# Fitting a minibinder to a helical patch on YgiN

An arginine on a helix of the target gives this site its character, offering a positive charge at its tip, a stem to lean on and a backbone available for hydrogen bonding. The target is the quinol monooxygenase YgiN from Allokutzneria, and the binder is an 80-residue miniprotein.

Target sequence: MILEVAEILVQPGEEEEFEAAYRVAVTHLLGSAGCHSARLTRGVENPSRFVLFVEWESVQAHTEGFRNSPAFTRWREGIGRFLVGTPRVEHFVPAGE

Starting binder: QKKLKDYLYKFKEENFLFLIRYFEYRGNKKMLKVFKALLKESEKTGKPMTFEEILDFVKKKYPDIDLEEVEEYLDFLYVM

Folding the sequences together gives this model.
Amino acid sequence: MILEVAEILVQPGEEEEFEAAYRVAVTHLLGSAGCHSARLTRGVENPSRFVLFVEWESVQAHTEGFRNSPAFTRWREGIGRFLVGTPRVEHFVPAGE
Amino acid sequence: QKKLKDYLYKFKEENFLFLIRYFEYRGNKKMLKVFKALLKESEKTGKPMTFEEILDFVKKKYPDIDLEEVEEYLDFLYVM
């Protein structure tokens, strides 16, 4: 299991619209081969900052499988307009409880 | 990393269309003009463009455009 951690900055004032768009767009992410779960979180200190947690079978399921698929195109179409700058994306392996 | 986007990744018409819609939505007239021209070039050749081909095209056609800004939006497109 690989945990993707994506920091997403959203245009201030558009956060609720982004959340609504995410609920539709996330179906494309969850439908991608090797995607096991997705969880969107919103910053308390900065409500325009979101962190998306996605469980992947492998890093390649995300960076090669998903990113080269029509699902990625649909995902980007659904949420891209709200984003300020490039998301910061990192991958983690479980290290303990 | 920037190395991965330099030689292996190729940008298709759909990628340029997404950025065009993004720049229309956000009101970035400068980048809108640049990426409309890139879409036209891609349609003319019928081929995806590499990162280097995009930068060379922009440099030649729009010598006053900040290439670093163009790079940032190509990263935006690829990473999202």
């Amino acid at each position: 299991m690989i945990l993707e951690v994506a920091e997403i900055l959203v245009q201030p004032g558009e956060e609720e619209e982004f959340e609504a768009a995410y609920r539709v767009a996330v179906t494309h992410l969850l439908g991608s081969a090797g995607c096991h779960s997705a969880r969107l979180t919103r910053g308390v200190e900065n409500p325009s900052r979101f962190v998306l947690f996605v469980e992947w079978e492998s890093v390649q399921a995300h960076t090669e499988g998903f990113r080269n698929s029509p699902a990625f195109t649909r995902w980007r179409e659904g949420i891209g307009r709200f984003l300020v700058g490039t998301p910061r994306v990192e991958h983690f392996v479980p290290a303990g409880e | 990393q920037k190395k991965l986007k330099d030689y292996l990744y190729k940008f298709k018409e759909e990628n340029f269309l997404f950025l065009i819609r993004y720049f229309e939505y956000r009101g970035n007239k400068k980048m809108l003009k640049v990426f409309k021209a890139l879409l036209k070039e891609s349609e003319k050749t019928g081929k995806p463009m590499t990162f280097e081909e995009i930068l060379d095209f922009v440099k030649k056609k729009y010598p006053d455009i900040d290439l670093e800004e163009v790079e940032e939006y190509l990263d935006f497109l690829y990473v999202m």

All structures and binding effects here were computed, and however believable, none was measured.

That arginine is the target's Arg76. At the start, the binder's first helix laid Phe18, Tyr22 and Tyr25 along the target's stretch from Arg76 to Arg81, while its Arg26 reached the target's Gln11 and Glu14. The binder's fourth helix and terminal Met80 met the same stretch and the loop beyond it. Each mutant was built on, and compared with, the best design so far, called the reference.

## The binder's first and fourth helices

The mutant Y25F+E72D+L77V was expected to help binding. The binder's Phe25 rested on the target's Arg81 as tyrosine had, and Asp72, like the glutamate before it, only grazed the target's Thr86. Val77 gave up leucine's packing against the target's Arg76 but kept the backbone hydrogen bond to it. These contacts do not explain the gain, and no single edit can take the credit. All three were carried into the new reference.

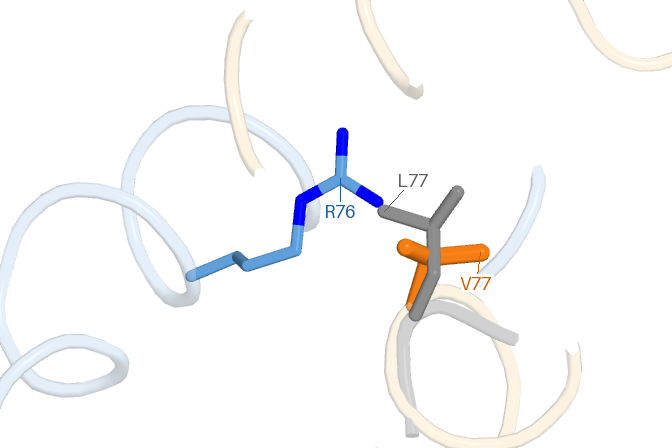
L77V beside the target's Arg76, with the old side chain in gray, the new one in orange and target residues in blue. Throughout, dashed lines are the polar contacts of just the one model drawn; the discussion ignores those that don't recur across predictions.

F25H+R26M+V79T was expected to hurt, and was set aside. The binder's His25 stayed on the target's Arg81 and added a hydrogen bond to its Glu14, while Thr79 traded packing on the target's Thr86 for a backbone hydrogen bond to its Arg67. Met26 still touched the target's Gln11 but lost arginine's hydrogen bond there and its salt bridge with Glu14. Removing that charge pair may have outweighed the new bonds.

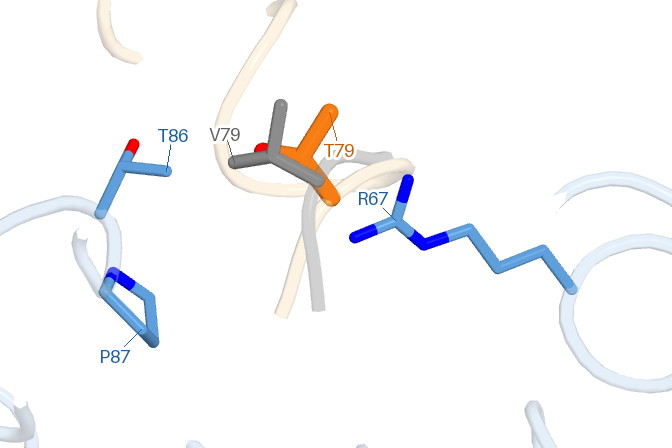
V79T with the target's Arg67, Thr86 and Pro87.

For D75L+F76I+M80Y, the prediction was that it would hurt badly, and no reliable bound arrangement emerged. In the reference, the binder's Asp75 hardly met the target, but Phe76 lay on the target's Leu83 and Gly85, and Met80 nestled among its Phe72, Trp75, Ile79 and Leu83. Reshaping both hydrophobic side chains at once may have spoiled the fit.

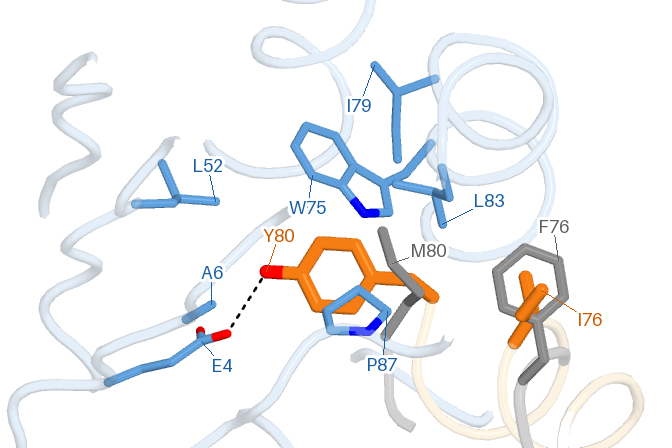
M80Y and F76I amid target residues including Trp75, Ile79, Leu83 and Pro87.

## Contacts with the target's loops

R26I+F76H was expected to hurt severely, leaving the binder's placement uncertain. Isoleucine could not reproduce the polar bonds from the binder's Arg26 to the target's Gln11 and Glu14, and histidine offered a more polar ring than Phe76 to the target's Leu83 and Gly85. Either change could have been responsible.

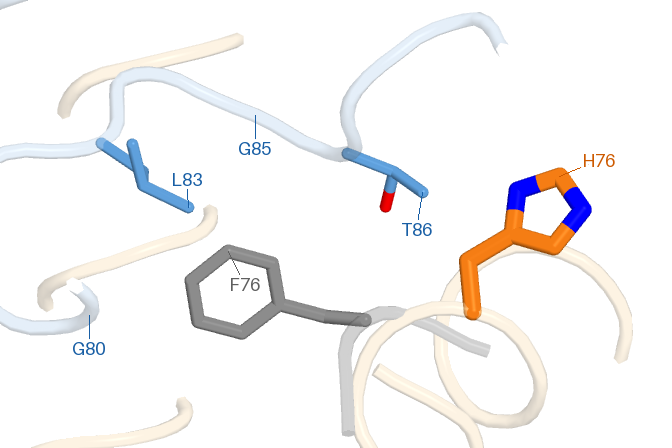
F76H near the target's Gly80, Leu83, Gly85 and Thr86.

On its own, R26K was expected to hurt a great deal, and it too gave no dependable model of the complex. Lysine keeps the positive charge, but it is shorter than arginine and lacks the flat guanidinium group that can donate hydrogen bonds in several directions. The binder probably needed that reach and geometry to engage the target's Gln11 and Glu14 together.

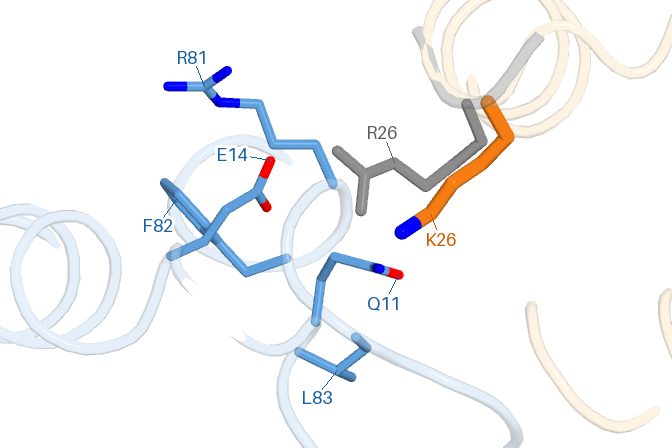
R26K with the target's Gln11, Glu14 and Arg81.

N15D+F25Y+F76M was expected to make little difference, so the reference stayed. The binder's Asp15 turned a hydrogen bond with the target's Arg76 into a salt bridge, and Tyr25 remained on the target's Arg81. Met76 preserved the packing on the target's Leu83 and Gly85 and gained a backbone hydrogen bond to Thr86. The binder's Tyr78 also settled against the target's Arg67. Methionine seemed tolerable in this company, though gains and losses may have cancelled.

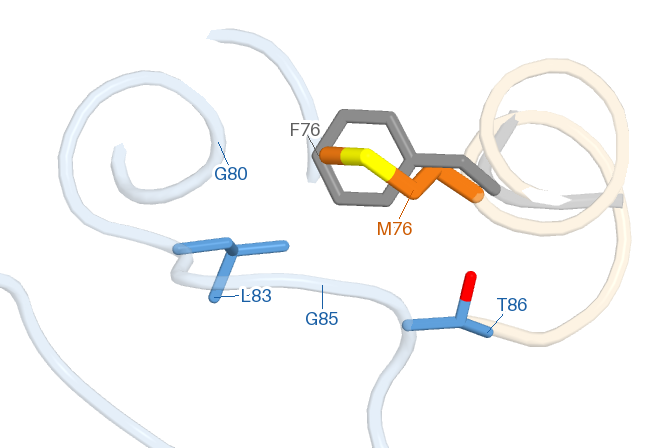
F76M alongside the target's Leu83, Gly85 and Thr86.

## Along the target's Arg76 and Arg81

F25Y+V77A was expected to help, and both edits joined the reference. The restored Tyr25 of the binder leaned on the target's Arg81, and Ala77 kept the backbone hydrogen bond to the target's Arg76, which requires no large side chain. The new contacts lay elsewhere: the binder's Arg21 formed a salt bridge with the target's Glu77, and its Tyr78 packed against the target's Arg67. A smaller residue at binder position 77 may have let the surfaces settle together, but the edits were not tested separately.

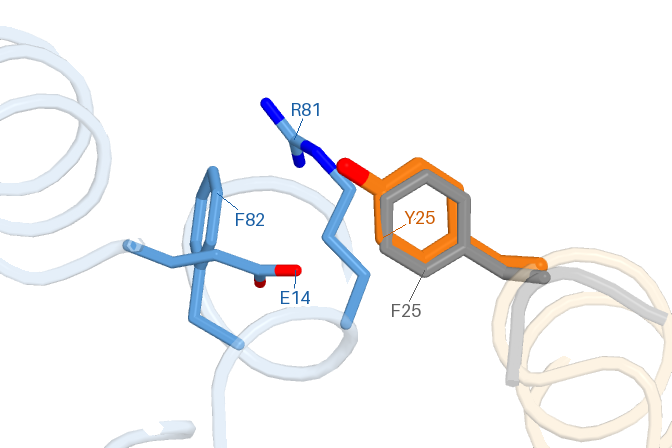
F25Y near the target's Glu14, Arg81 and Phe82.

With F18E+Y22F, the change was expected to hurt heavily, and the binder could not be placed with confidence. Its Phe18 had covered the target's Arg76 and Gly80, while Tyr22 had lain over the target's Gly80 and Arg81 and hydrogen bonded to the backbone of Leu83. Glycine leaves a flat patch on a helix that suits an aromatic ring. This mutant replaced one ring with a charge and stripped the hydroxyl from the other, and either could have mattered.

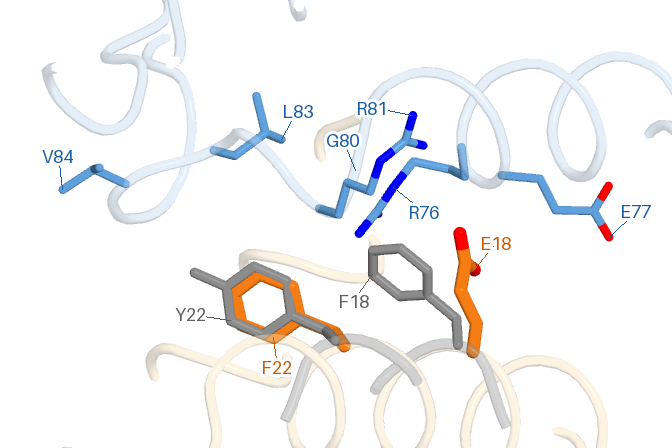
Y22F and F18E by the target's Arg76, Gly80, Arg81 and Leu83.

N15D, now alone, was expected to help and became the reference. The binder's Asn15 had only brushed the target's Arg76 in the preceding reference, whereas aspartate formed a salt bridge with it. The binder's Tyr9 also gained a hydrogen bond and packing with the target's Arg67, although Val79 lost touch with the target's Pro87. Adding a complementary charge without adding bulk is the likely explanation.

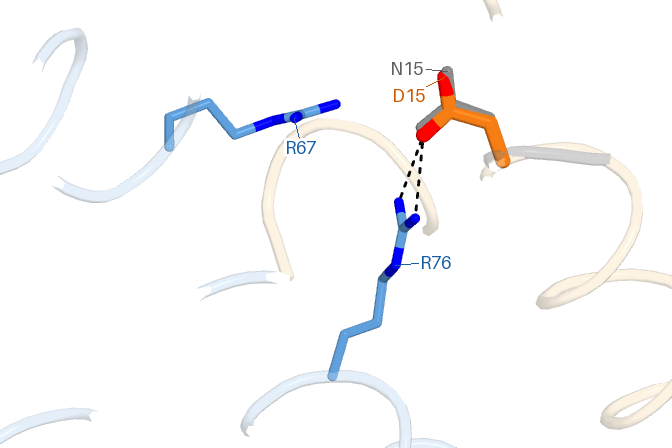
N15D with the target's Arg67 and Arg76.

At the same position, D15I was expected to hurt. Isoleucine scarcely reached the target's Arg76, and the binder lost the contacts from Tyr9 to the target's Arg67 and from Met80 to its Pro87. The binder's own Glu14 took over the salt bridge with Arg76, and its Val79 gained a backbone hydrogen bond to Arg67, but these apparently did not compensate. Asp15 was retained.

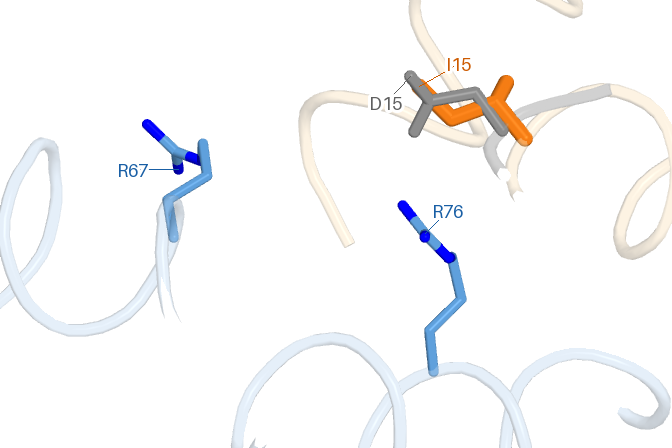
D15I beside the target's Arg67 and Arg76.

## The binder's tail and first helix

D75G+A77L was expected to hurt considerably. Locally, little moved: the binder's Gly75 remained marginal to the target's Thr86, and Leu77 kept the backbone bond to the target's Arg76. Farther off, the binder's Phe76 and Val79 picked up packing on the target's Pro87 and Val89, respectively. However, Phe76 lost its backbone bond to the target's Thr86, the binder's Arg21 parted from the target's Glu77, and its Tyr22 left the target's Gly80. Glycine may have loosened the helix, or leucine's bulk may have shifted it.

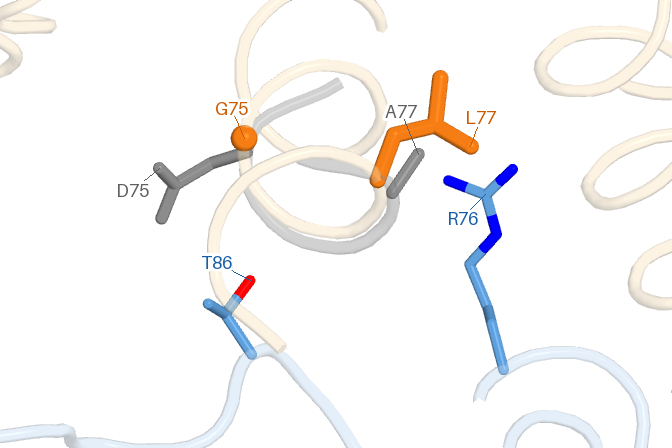
A77L and D75G near the target's Arg76 and Thr86.

M80Y by itself was expected to hurt. The binder's Met80 had filled a largely hydrophobic hollow lined by the target's Phe72, Arg76, Ile79, Gly80, Leu83 and Pro87, with a backbone hydrogen bond to Trp75. Tyrosine reached the target's Ile8 and Val89 and hydrogen bonded to its Glu4, but lost that backbone bond and the contacts with Phe72, Arg76 and Gly80. The binder's Phe76 also came off the target's Gly85. The rigid ring seemingly fitted less well than a flexible chain.

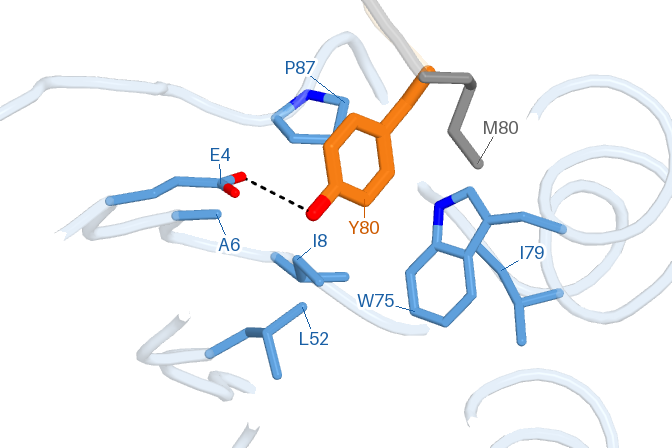
M80Y among target residues including Glu4, Ile8, Trp75, Ile79 and Pro87.

The pair D15Q+V79Y was expected to hurt markedly. The binder's Tyr79 packed on the target's Thr86 just as valine had, but neutral Gln15 made no lasting contact in place of the salt bridge to the target's Arg76. The binder's Tyr9 and Arg21 also let go of the target's Arg67 and Glu77, while Met80 gained a backbone bond to Arg76. The missing charge plausibly contributed, though the larger ring may share the blame.

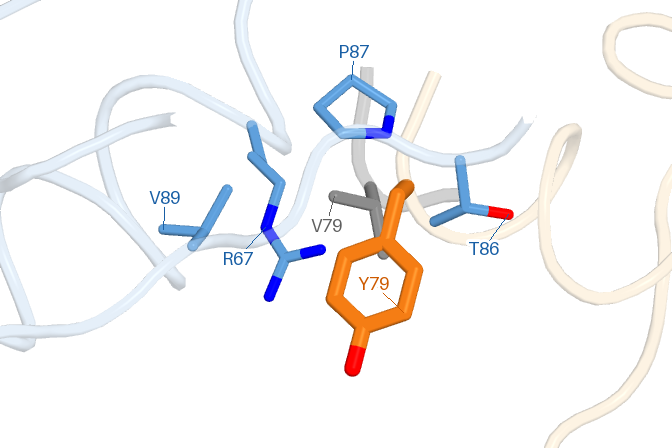
V79Y with the target's Arg67, Thr86, Pro87 and Val89.

D15E was expected to hurt as well. The binder's Glu15 preserved the salt bridge with the target's Arg76, and its neighbour Glu14 added another while packing on the target's Thr73. Yet the binder's Tyr9 no longer packed against the target's Arg67. Charge alone was apparently insufficient, and the shorter aspartate may have held a better spacing.

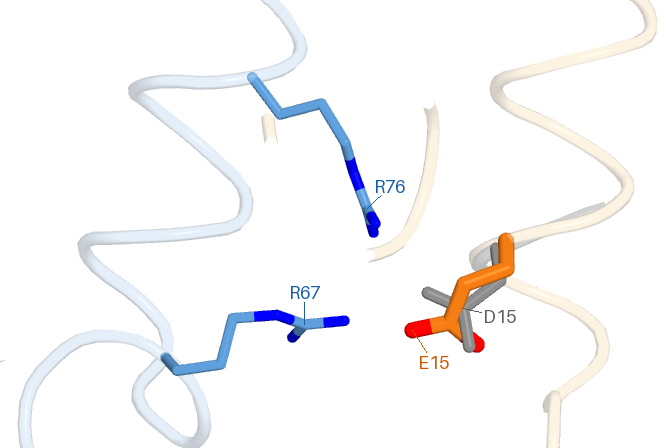
D15E next to the target's Arg67 and Arg76.

F18M+F76L+A77E was expected to hurt greatly, and produced no trustworthy binding position. It removed the binder's aromatic rings from both the target's Arg76, Glu77 and Gly80 patch and its Leu83 and Gly85 patch. It also put a larger, charged residue where the binder's Ala77 had bonded through its backbone. The individual effects could not be separated.

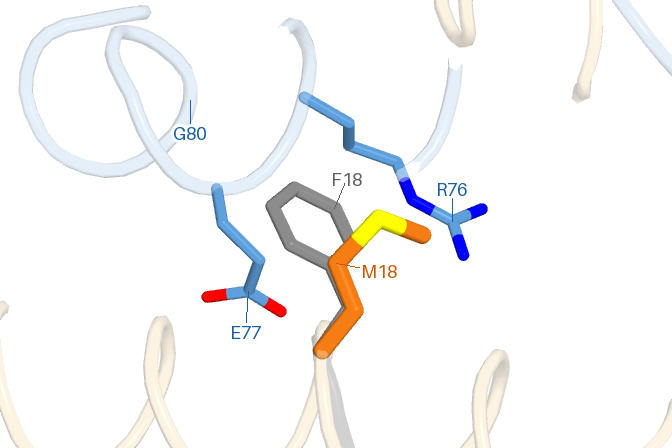
F18M with the target's Arg76, Glu77 and Gly80, shown with the mutant overlaid on the earlier design's pose.

D15K+Y25Q+M80L was likewise expected to hurt sharply, with the complex left unresolved. Lysine brought a like charge toward the target's Arg76, glutamine removed the ring resting on its Arg81, and branched leucine replaced the binder's pliable Met80. Each was a plausible liability, and none was kept.

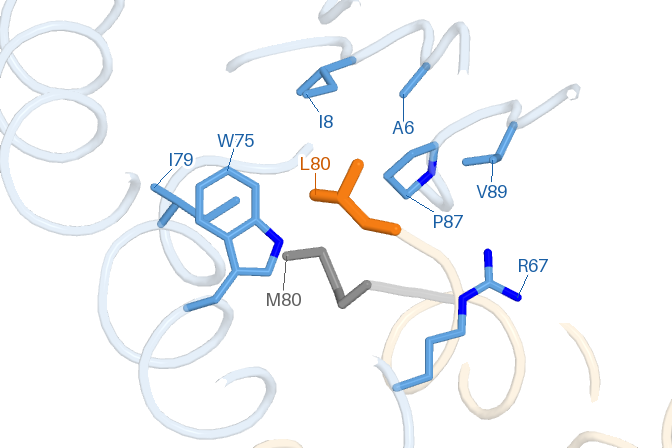
M80L surrounded by target residues including Trp75, Ile79, Pro87 and Val89.

## The assembled interface

The best design was the reference established by N15D alone. It differed from the start by N15D+E72D+L77A, with position 25 back at tyrosine. It was predicted to bind far better than the start, with a confidently modelled interface.

Final binder: QKKLKDYLYKFKEEDFLFLIRYFEYRGNKKMLKVFKALLKESEKTGKPMTFEEILDFVKKKYPDIDLEEVEDYLDFAYVM

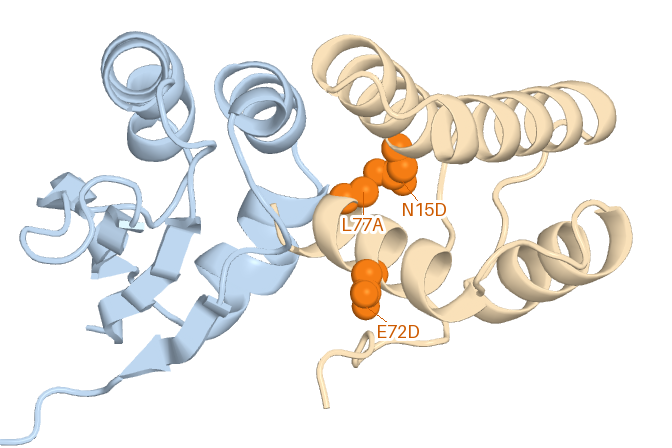
The whole final complex, with the target in pale blue, the binder in pale orange and side chains that differ from the start as orange spheres.

For this target, the predictions favor a short acidic residue at binder position 15, facing the target's Arg76, and arginine at binder position 26, facing its Gln11 and Glu14. At binder position 80, they favor flexible methionine over tyrosine in the hydrophobic hollow. These preferences rest on single edits.

With less certainty, they favor keeping the binder's aromatic Phe18, Tyr22 and Tyr25 along the target's helix, a hydrophobic residue such as Phe76 over the target's Leu83 and Gly85, and a small side chain at binder position 77. The binder's Arg21, paired with the target's Glu77, and its Tyr9 and Tyr78, against the target's Arg67, complete the modelled interface. The predictions argue against lengthening or neutralizing the binder's Asp15, treating lysine as a substitute for its Arg26, or assuming that an extra hydrogen bond will pay for a disturbed fit.